# A nanobody interface on a nucleotidyltransferase

The target is a nucleotidyltransferase, or possibly one domain of it. The binding site covers a helical face, including the C-terminal helix, and a neighbouring strand.

Target sequence: MIPYAHLKVLRKLYERLKDSNVNWVVTGSLGFALQGVPVEPHDIDIQTDKEGAYEIERLFSEFVVEPVRFKESEIIRSHFGVLTIDGIKVEIMGDIQKKVEGKWEPPVDINRYKRFVQIEGMKIPVLDLEYEYQAYLKLGRIKKAEMLKKFLEQREK

Starting nanobody (VHH): QVQLVESGGALVQPGGSLRLSCAASGFVFSLSGMRWYRQAPGKEREWVAGIKTFGDKTSYEDSVEGRFTISRDDARNTVYLQMNSLKPEDTAVYYCTKRNLGVNVVDKDQYWGQGTQVTVSS

Predicted starting complex, target first:
Amino acid sequence: MIPYAHLKVLRKLYERLKDSNVNWVVTGSLGFALQGVPVEPHDIDIQTDKEGAYEIERLFSEFVVEPVRFKESEIIRSHFGVLTIDGIKVEIMGDIQKKVEGKWEPPVDINRYKRFVQIEGMKIPVLDLEYEYQAYLKLGRIKKAEMLKKFLEQREK
Amino acid sequence: QVQLVESGGALVQPGGSLRLSCAASGFVFSLSGMRWYRQAPGKEREWVAGIKTFGDKTSYEDSVEGRFTISRDDARNTVYLQMNSLKPEDTAVYYCTKRNLGVNVVDKDQYWGQGTQVTVSS
């Protein structure tokens, strides 16, 4: 079940983005929960392309806490920004890349792995769970990978 | 976008053999179960065989068990159906399919290819 507070923020995101040219998906715990994974949502995580990240910043300028800029950690880099909407943190990641075996992979093709969930009259773009499982394995995030694996195994039955 | 492309259908004599292929893209193939269905003229689609991702289990419709073998090559994103001892009753268009595993995902319960024609006749 998706908390009311998250649904309320998701609607604000959806209403401004649905008529825009932004190519976006909900990922992370909210994306998992939207697809039926029994997990409590935390932050709202949005993946998009570079251009989409800056457009989201513009469209939601009154909520910006961290302006979008290129950020690189040891194993992840993206055009990253942060909003706060009604007390919920929304992270924006444009052209996210993962470092695997010492090399940066190309940015994810979100159109290839985008799926849609119908909820409360909204058609929410989410990232495919099989892709998310593979991504967490590549990042060494074993706990999240195992949680997704259990869900996928159960659904295949 | 999920894409499935079947190939390898042909005209064969009774008792012959044929191998069908299904090339897949738009999802993580190694993590998805795959199935074959067939549709004879004037009939509804019927399940033929399935191969699961987890547990590496295969299953078959009774009339093809022992004659057909489903397999997969994860390096090539391809699922196969080896068909031996073919009978006229096996004449059909054969489709490979992939199932959606997310809950409330709009779009189809299963994704389908365009199919490949198998004809078994003298």
């Amino acid at each position: 079940m998706i908390p009311y507070a998250h649904l309320k923020v998701l609607r604000k995101l959806y209403e401004r983005l649905k008529d825009s040219n932004v190519n976006w998906v909900v990922t992370g715990s909210l994306g998992f929960a939207l697809q039926g994974v029994p997990v409590e949502p935390h932050d709202i995580d949005i993946q998009t392309d570079k251009e989409g990240a800056y457009e989201i910043e513009r469209l939601f300028s009154e909520f910006v806490v961290e302006p979008v800029r290129f950020k690189e950690s040891e194993i992840i880099r993206s055009h990253f920004g942060v909003l706060t909407i009604d007390g919920i943190k929304v992270e924006i990641m444009g052209d996210i890349q993962k470092k695997v075996e010492g090399k940066w992979e190309p940015p994810v093709d979100i159109n290839r792995y985008k799926r849609f969930v119908q909820i409360e009259g909204m058609k929410i773009p989410v990232l495919d769970l099989e892709y998310e499982y593979q991504a967490y394995l590549k990042l060494g995030r074993i706990k999240k990978a195992e949680m997704l694996k259990k869900f996928l195994e159960q659904r295949e039955k | 976008q999920v894409q499935l492309v079947e190939s390898g259908g042909a005209l064969v004599q009774p008792g012959g053999s044929l191998r069908l292929s299904c090339a897949a893209s738009g999802f993580v193939f190694s993590l998805s179960g795959m199935r074959w269905y067939r549709q004879a003229p004037g009939k509804e689609r019927e399940w033929v065989a399935g191969i699961k991702t987890f547990g590496d289990k295969t299953s078959y419709e009774d009339s093809v068990e022992g004659r057909f073998t489903i397999s997969r090559d994860d390096a090539r994103n391809t699922v196969y159906l080896q068909m031996n001892s073919l009978k006229p009753e096996d004449t059909a268009v054969y489709y490979c399919t992939k199932r959606n595993l997310g809950v409330n995902v709009v779009d189809k319960d299963q994704y389908w290819g365009q199919g490949t024609q198998v004809t078994v006749s003298s």

Structures and outcomes are computed rather than measured, with each effect drawn from comparing predicted interfaces. Each round ranks a variant against the current lead, the best design so far, from which it is made. Numbering is sequential along each chain, not by an antibody scheme.

## The CDR loops at the helical face

Round 1. Assuming the binder acquires Leu31→Ile, the complex is predicted to be more stable. Both side chains at this CDR1 position rest against target Glu130 and Tyr133. Binder Phe54 gains contact with target Tyr133, and binder Leu101 with target Glu156, although some hydrogen bonds to the C-terminal helix are lost. Isoleucine's branching may seat the loops better. Ile31 is carried forward.

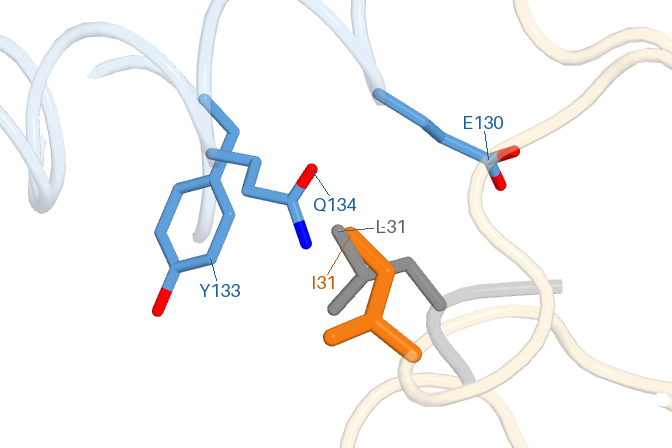
Leu31→Ile beside target Glu130, Tyr133 and Gln134, with the old side chain gray, the new one orange and target residues blue. Throughout, dashed lines are the polar contacts of just the one model drawn; the description keeps to bonds found in a majority of the models.

Round 2. Under Arg99→His in CDR3, interaction is expected to be strongly disfavoured. The arginine lies close to the like charge of target Arg155, yet replacing it leaves no reliable binding pose. Its length or charge may support the loop in a way the contacts do not reveal. Arg99 stays.

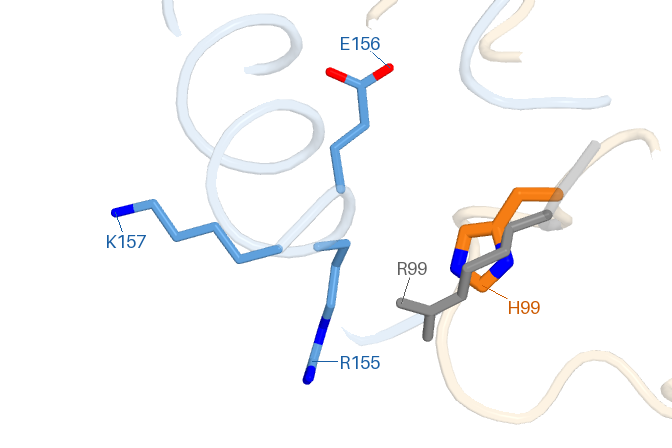
Arg99→His near target Arg155, Glu156 and Lys157.

Round 3. The Leu101→Gln/Asn104→Phe variant, set against the current lead, is a far weaker predicted binder. In CDR3, Leu101 lies against target Leu152, Arg155 and Glu156, while binder Asn104 only grazes the target strand. The variant cannot be placed with confidence and is dropped. A polar amide may suit the leucine's patch poorly, but the two effects are not separated.

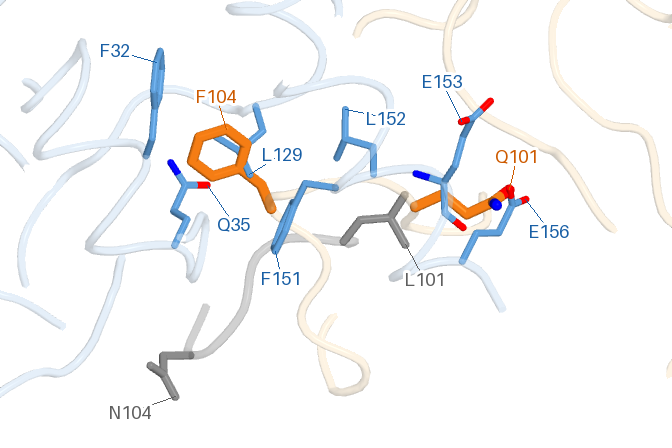
Leu101→Gln/Asn104→Phe laid onto the earlier design's pose, near target Gln35, Leu129, Phe151, Leu152 and Glu156.

Round 4. With Phe54→Tyr/Leu101→Gly on the binder, predicted affinity falls sharply. Phe54 in CDR2 sits among target Tyr133, Lys149, Leu152 and Glu153. Tyrosine adds a hydroxyl to that ring, and glycine removes the leucine side chain altogether. Either could explain why no dependable pose emerges, and neither is kept.

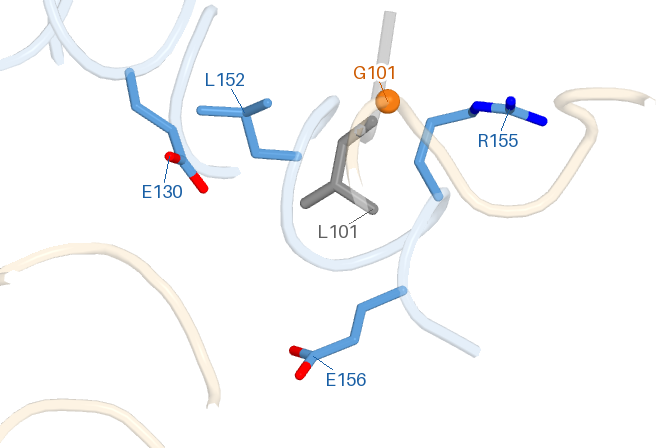
Leu101→Gly laid onto the earlier design's pose, near target Glu130, Leu152, Arg155 and Glu156.

Round 5. If the binder takes Arg35→Ser, the modelled complex is much less stable. This CDR1 arginine only brushes target Glu156, so direct contact hardly explains why the variant's placement becomes uncertain. Charge attraction or support for nearby loops may be involved. The current lead stands.

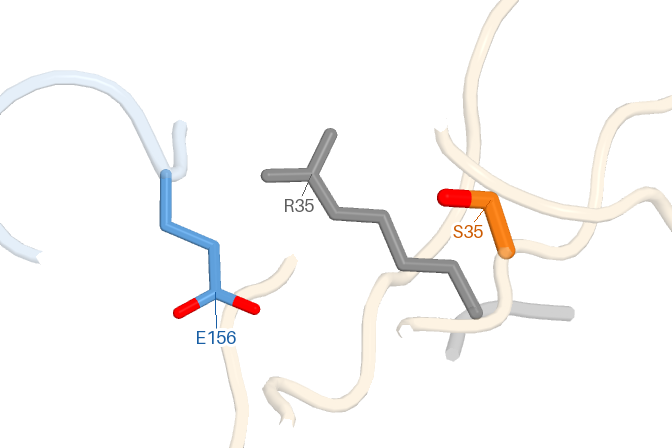
Arg35→Ser near target Glu156.

Round 6. Under Leu101→Ile, binding is predicted to be heavily disfavoured. Besides its side-chain packing, the leucine makes a backbone hydrogen bond to target Arg155; with isoleucine there is no convincing pose. As the two are similar in size and hydrophobicity, this position probably depends on shape. Leu101 is retained.

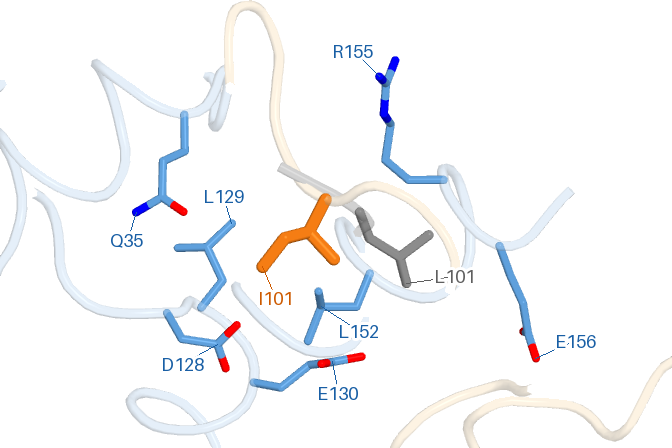
Leu101→Ile among target Leu129, Leu152, Arg155 and Glu156.

Round 7. The Ile31→Leu/Arg99→Lys variant is computed to bind far more weakly than the current lead. It restores the starting residue at the position facing target Glu130 and Tyr133, and keeps a positive charge at binder position 99, but yields no trustworthy pose. Only Lys99 distinguishes it from the starting design, which suggests that charge alone cannot replace arginine. Both substitutions are discarded.

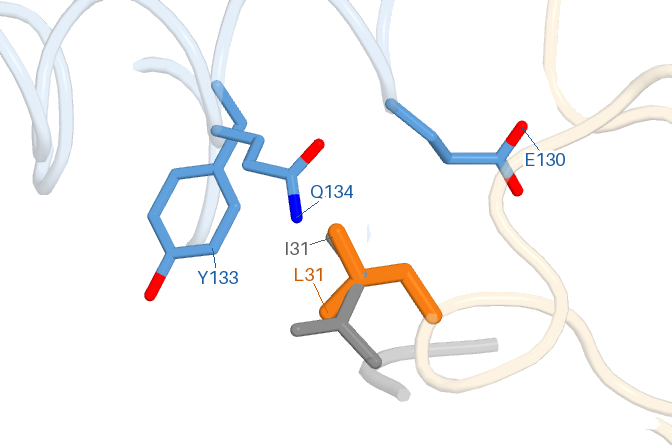
Ile31→Leu beside target Glu130, Tyr133 and Gln134.

Round 8. With Val28→Lys/Val103→Glu, expected affinity drops steeply. Val28 in CDR1 nestles against target Glu130, Tyr131 and Gln134. Val103 in CDR3 meets target Gly36 and Arg155 and pairs its backbone with target Gln35. Although each new charge has an opposite one nearby, the variant has no reliable placement. One or both sites may need compact nonpolar packing, and the valines stay.

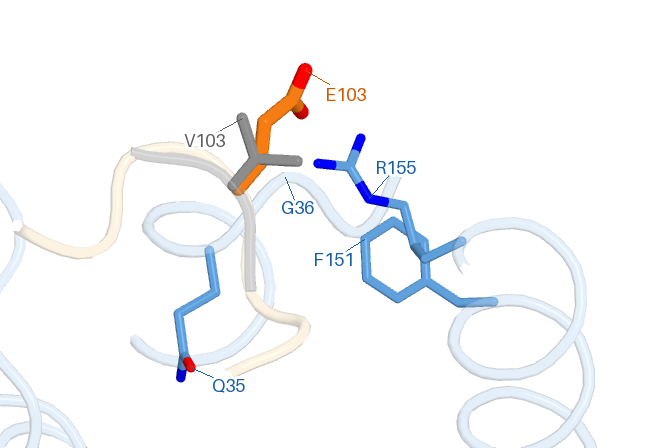
Val103→Glu near target Gln35, Gly36, Phe151 and Arg155.

## The middle of CDR3

Round 9. Assuming the binder acquires Gly102→Ala/Asn104→Gly, the complex is predicted to gain stability. Ala102 turns a glancing contact with target Gln35 into packing, while Gly104 has no persistent contact in place of the asparagine's slight ones. Binder Arg99 is no longer close to target Arg155 and hydrogen-bonds to the backbone of target Glu156. The added methyl, a freer backbone or both may help. The pair is carried forward.

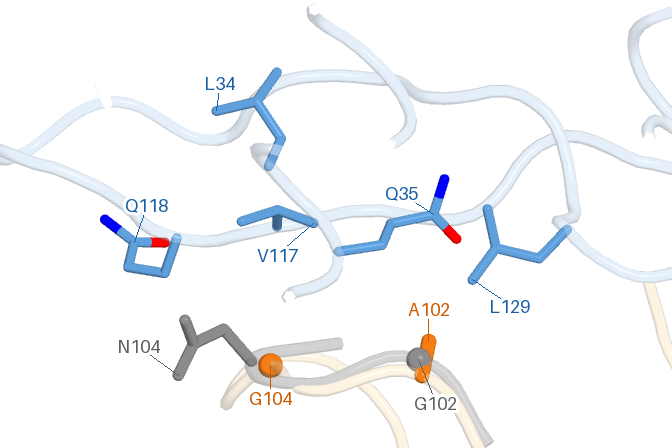
Gly102→Ala/Asn104→Gly near target Leu34, Gln35, Val117 and Gln118.

## CDR2 and the C-terminal helix

Round 10. Under Gly55→Ser, the modelled interaction is favoured. Neither residue holds a steady contact with the target, and the gain appears elsewhere, as a hydrogen bond from binder Gln1 to the backbone of target Lys114. Local contacts do not explain the result, though serine might restrain CDR2. Ser55 joins the current lead.

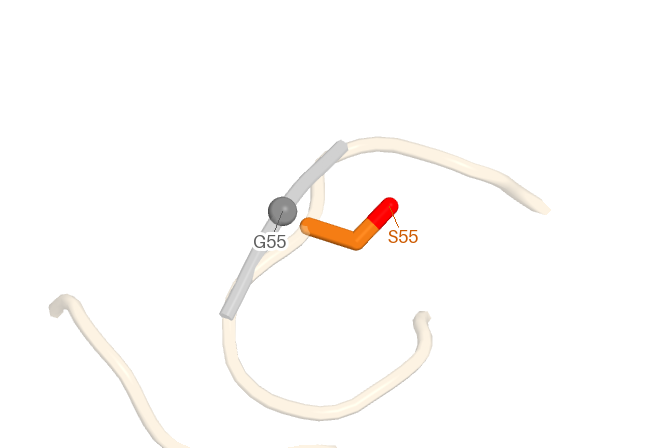
Gly55→Ser, with no target residue close enough to be drawn.

Round 11. The Thr53→Leu variant is predicted to bind about as well as the current lead. Leucine loses threonine's side-chain hydrogen bond to target Glu156, keeps the backbone one, and lies against target Leu152, Glu153 and Glu156. With contacts also gained and lost elsewhere, added packing seems to offset the missing polar bond. Thr53 remains.

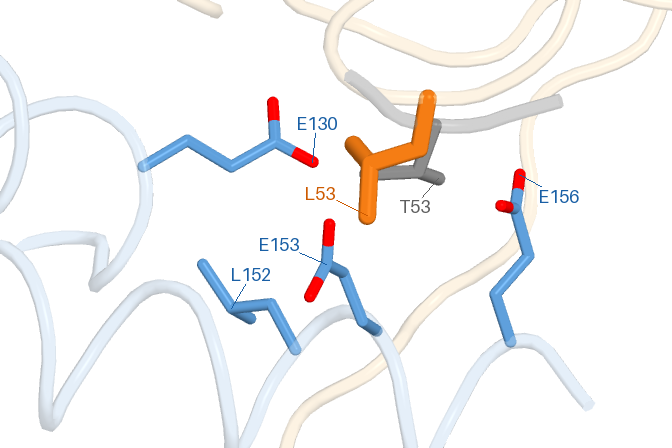
Thr53→Leu beside target Leu152, Glu153 and Glu156.

## CDR1 and the target strand

Round 12. With Gly26→Tyr/Val28→Lys, computed affinity is greatly decreased. Tyrosine leans on target Arg112, but glycine's backbone hydrogen bond to target Arg115 is gone. Lysine gives up the valine's packing and merely skims target Gln134, and binder Gln1 loses its hydrogen bonds to the target backbone. Lys28 also features in round 8, but is never tested alone. Neither substitution is kept.

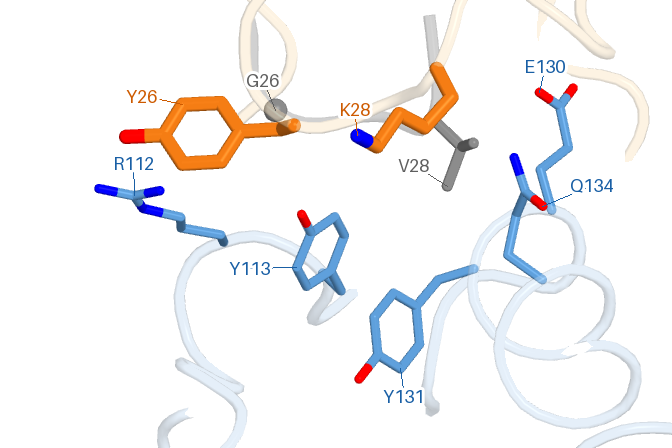
Gly26→Tyr/Val28→Lys near target Arg112, Glu130, Tyr131 and Gln134.

Round 13. If the binder takes Phe27→Trp, the complex is expected to be far less stable. Both rings make only light contact with target Tyr113, Arg115 and Glu130. Binder Gln1 and Arg99 lose their bonds to target Lys114 and Glu156 respectively, and the arginine again approaches target Arg155. The larger ring may disturb how the loops sit. Phe27 stays.

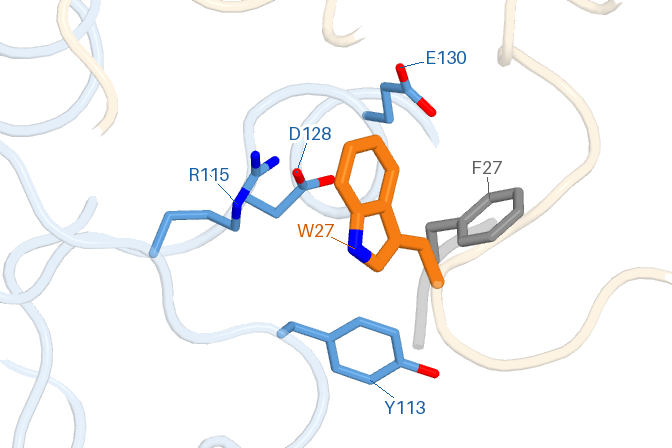
Phe27→Trp near target Tyr113, Arg115, Asp128 and Glu130.

Round 14. Under Gly104→Ala in CDR3, interaction is predicted to be disfavoured. In the current lead, the glycine now shares a backbone hydrogen bond with target Gln118. Alanine loses it and only grazes target Phe116 and Val117, while binder Val106 stops packing against target Val117 and Gln118. Glycine may allow a backbone shape that follows the strand more closely, and it is retained.

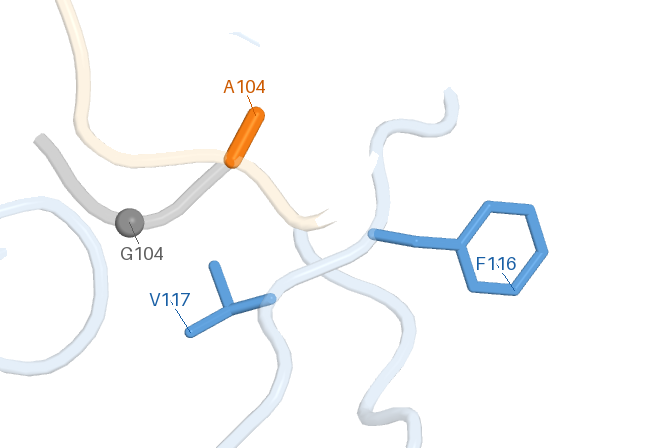
Gly104→Ala beside target Phe116 and Val117.

Round 15. The Ile31→Tyr variant, set against the current lead, is a weaker predicted binder. The ring keeps contact with target Tyr133 but trades target Glu130 for Gln134, and binder Ser32 loses its hydrogen bond to that glutamate. New contacts at the C-terminal helix apparently do not compensate. Tyrosine may be too bulky here, and it is not adopted.

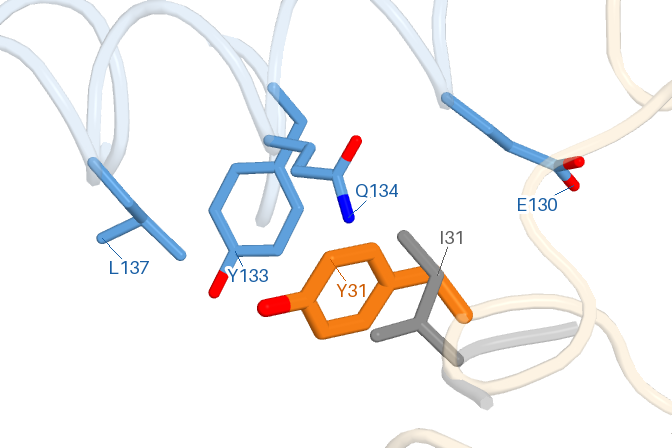
Ile31→Tyr near target Glu130, Tyr133, Gln134 and Leu137.

Round 16. With Ser32→Phe on the binder, modelled affinity falls far below that of the current lead. Serine hydrogen-bonds to target Glu130, whereas the variant has no credible pose. Phenylalanine cannot donate that bond and may crowd the glutamate, which also forms a salt bridge with binder Lys98. Ser32 stays.

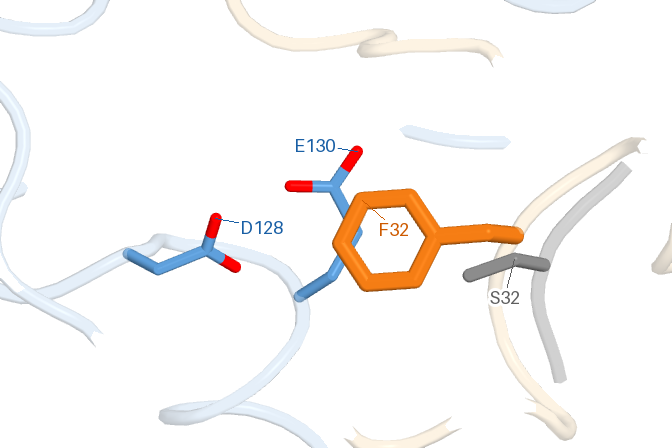
Ser32→Phe near target Asp128 and Glu130.

Round 17. Assuming the binder acquires Ile31→Leu, the complex is predicted to be less stable. Leucine still meets target Glu130 and Tyr133, but binder Ser32 loses its bond to the former and binder Phe54 its packing with the latter, gaining contact with target Glu156 instead. As in round 1, isoleucine seems to act through the placement of other residues. Ile31 is kept.

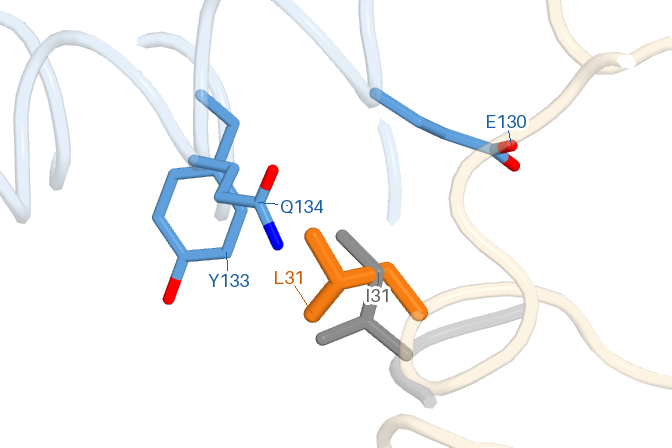
Ile31→Leu with target Glu130, Tyr133 and Gln134.

## The whole interface

The best design overall is that of round 10, carrying Leu31→Ile/Gly55→Ser/Gly102→Ala/Asn104→Gly. It ranks far above the start, and its interface is predicted with confidence.

Final nanobody: QVQLVESGGALVQPGGSLRLSCAASGFVFSISGMRWYRQAPGKEREWVAGIKTFSDKTSYEDSVEGRFTISRDDARNTVYLQMNSLKPEDTAVYYCTKRNLAVGVVDKDQYWGQGTQVTVSS

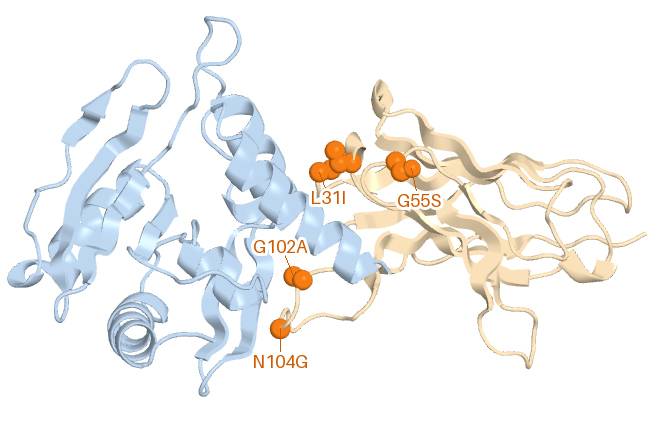
The final complex, with the target pale blue, the binder pale orange and side chains that differ from the start as orange spheres.

Around target Glu130 and Tyr133, the predictions favour a binder with compact hydrophobic residues, Val28 and Ile31, beside polar partners for the glutamate, Ser32 and Lys98. The target's C-terminal helix is held by the binder's aromatic Phe54, Arg99 and Leu101, which even isoleucine cannot replace. Binder position 53 accepts threonine or leucine, and serine is preferred to glycine at 55.

Near target Gln35 and along the strand, the favoured binder combines backbone hydrogen bonds from Gln1, Gly26, Val103, Gly104 and Val106 with small nonpolar side chains at 102, 103 and 106.

The predictions argue against added bulk at binder positions 27, 31, 32 and 104, and against replacing Arg35 or Arg99, however modest their contacts look. Charges at 28 and 103, and tyrosine at 26 and 54, also warrant caution, though that evidence comes only from paired substitutions.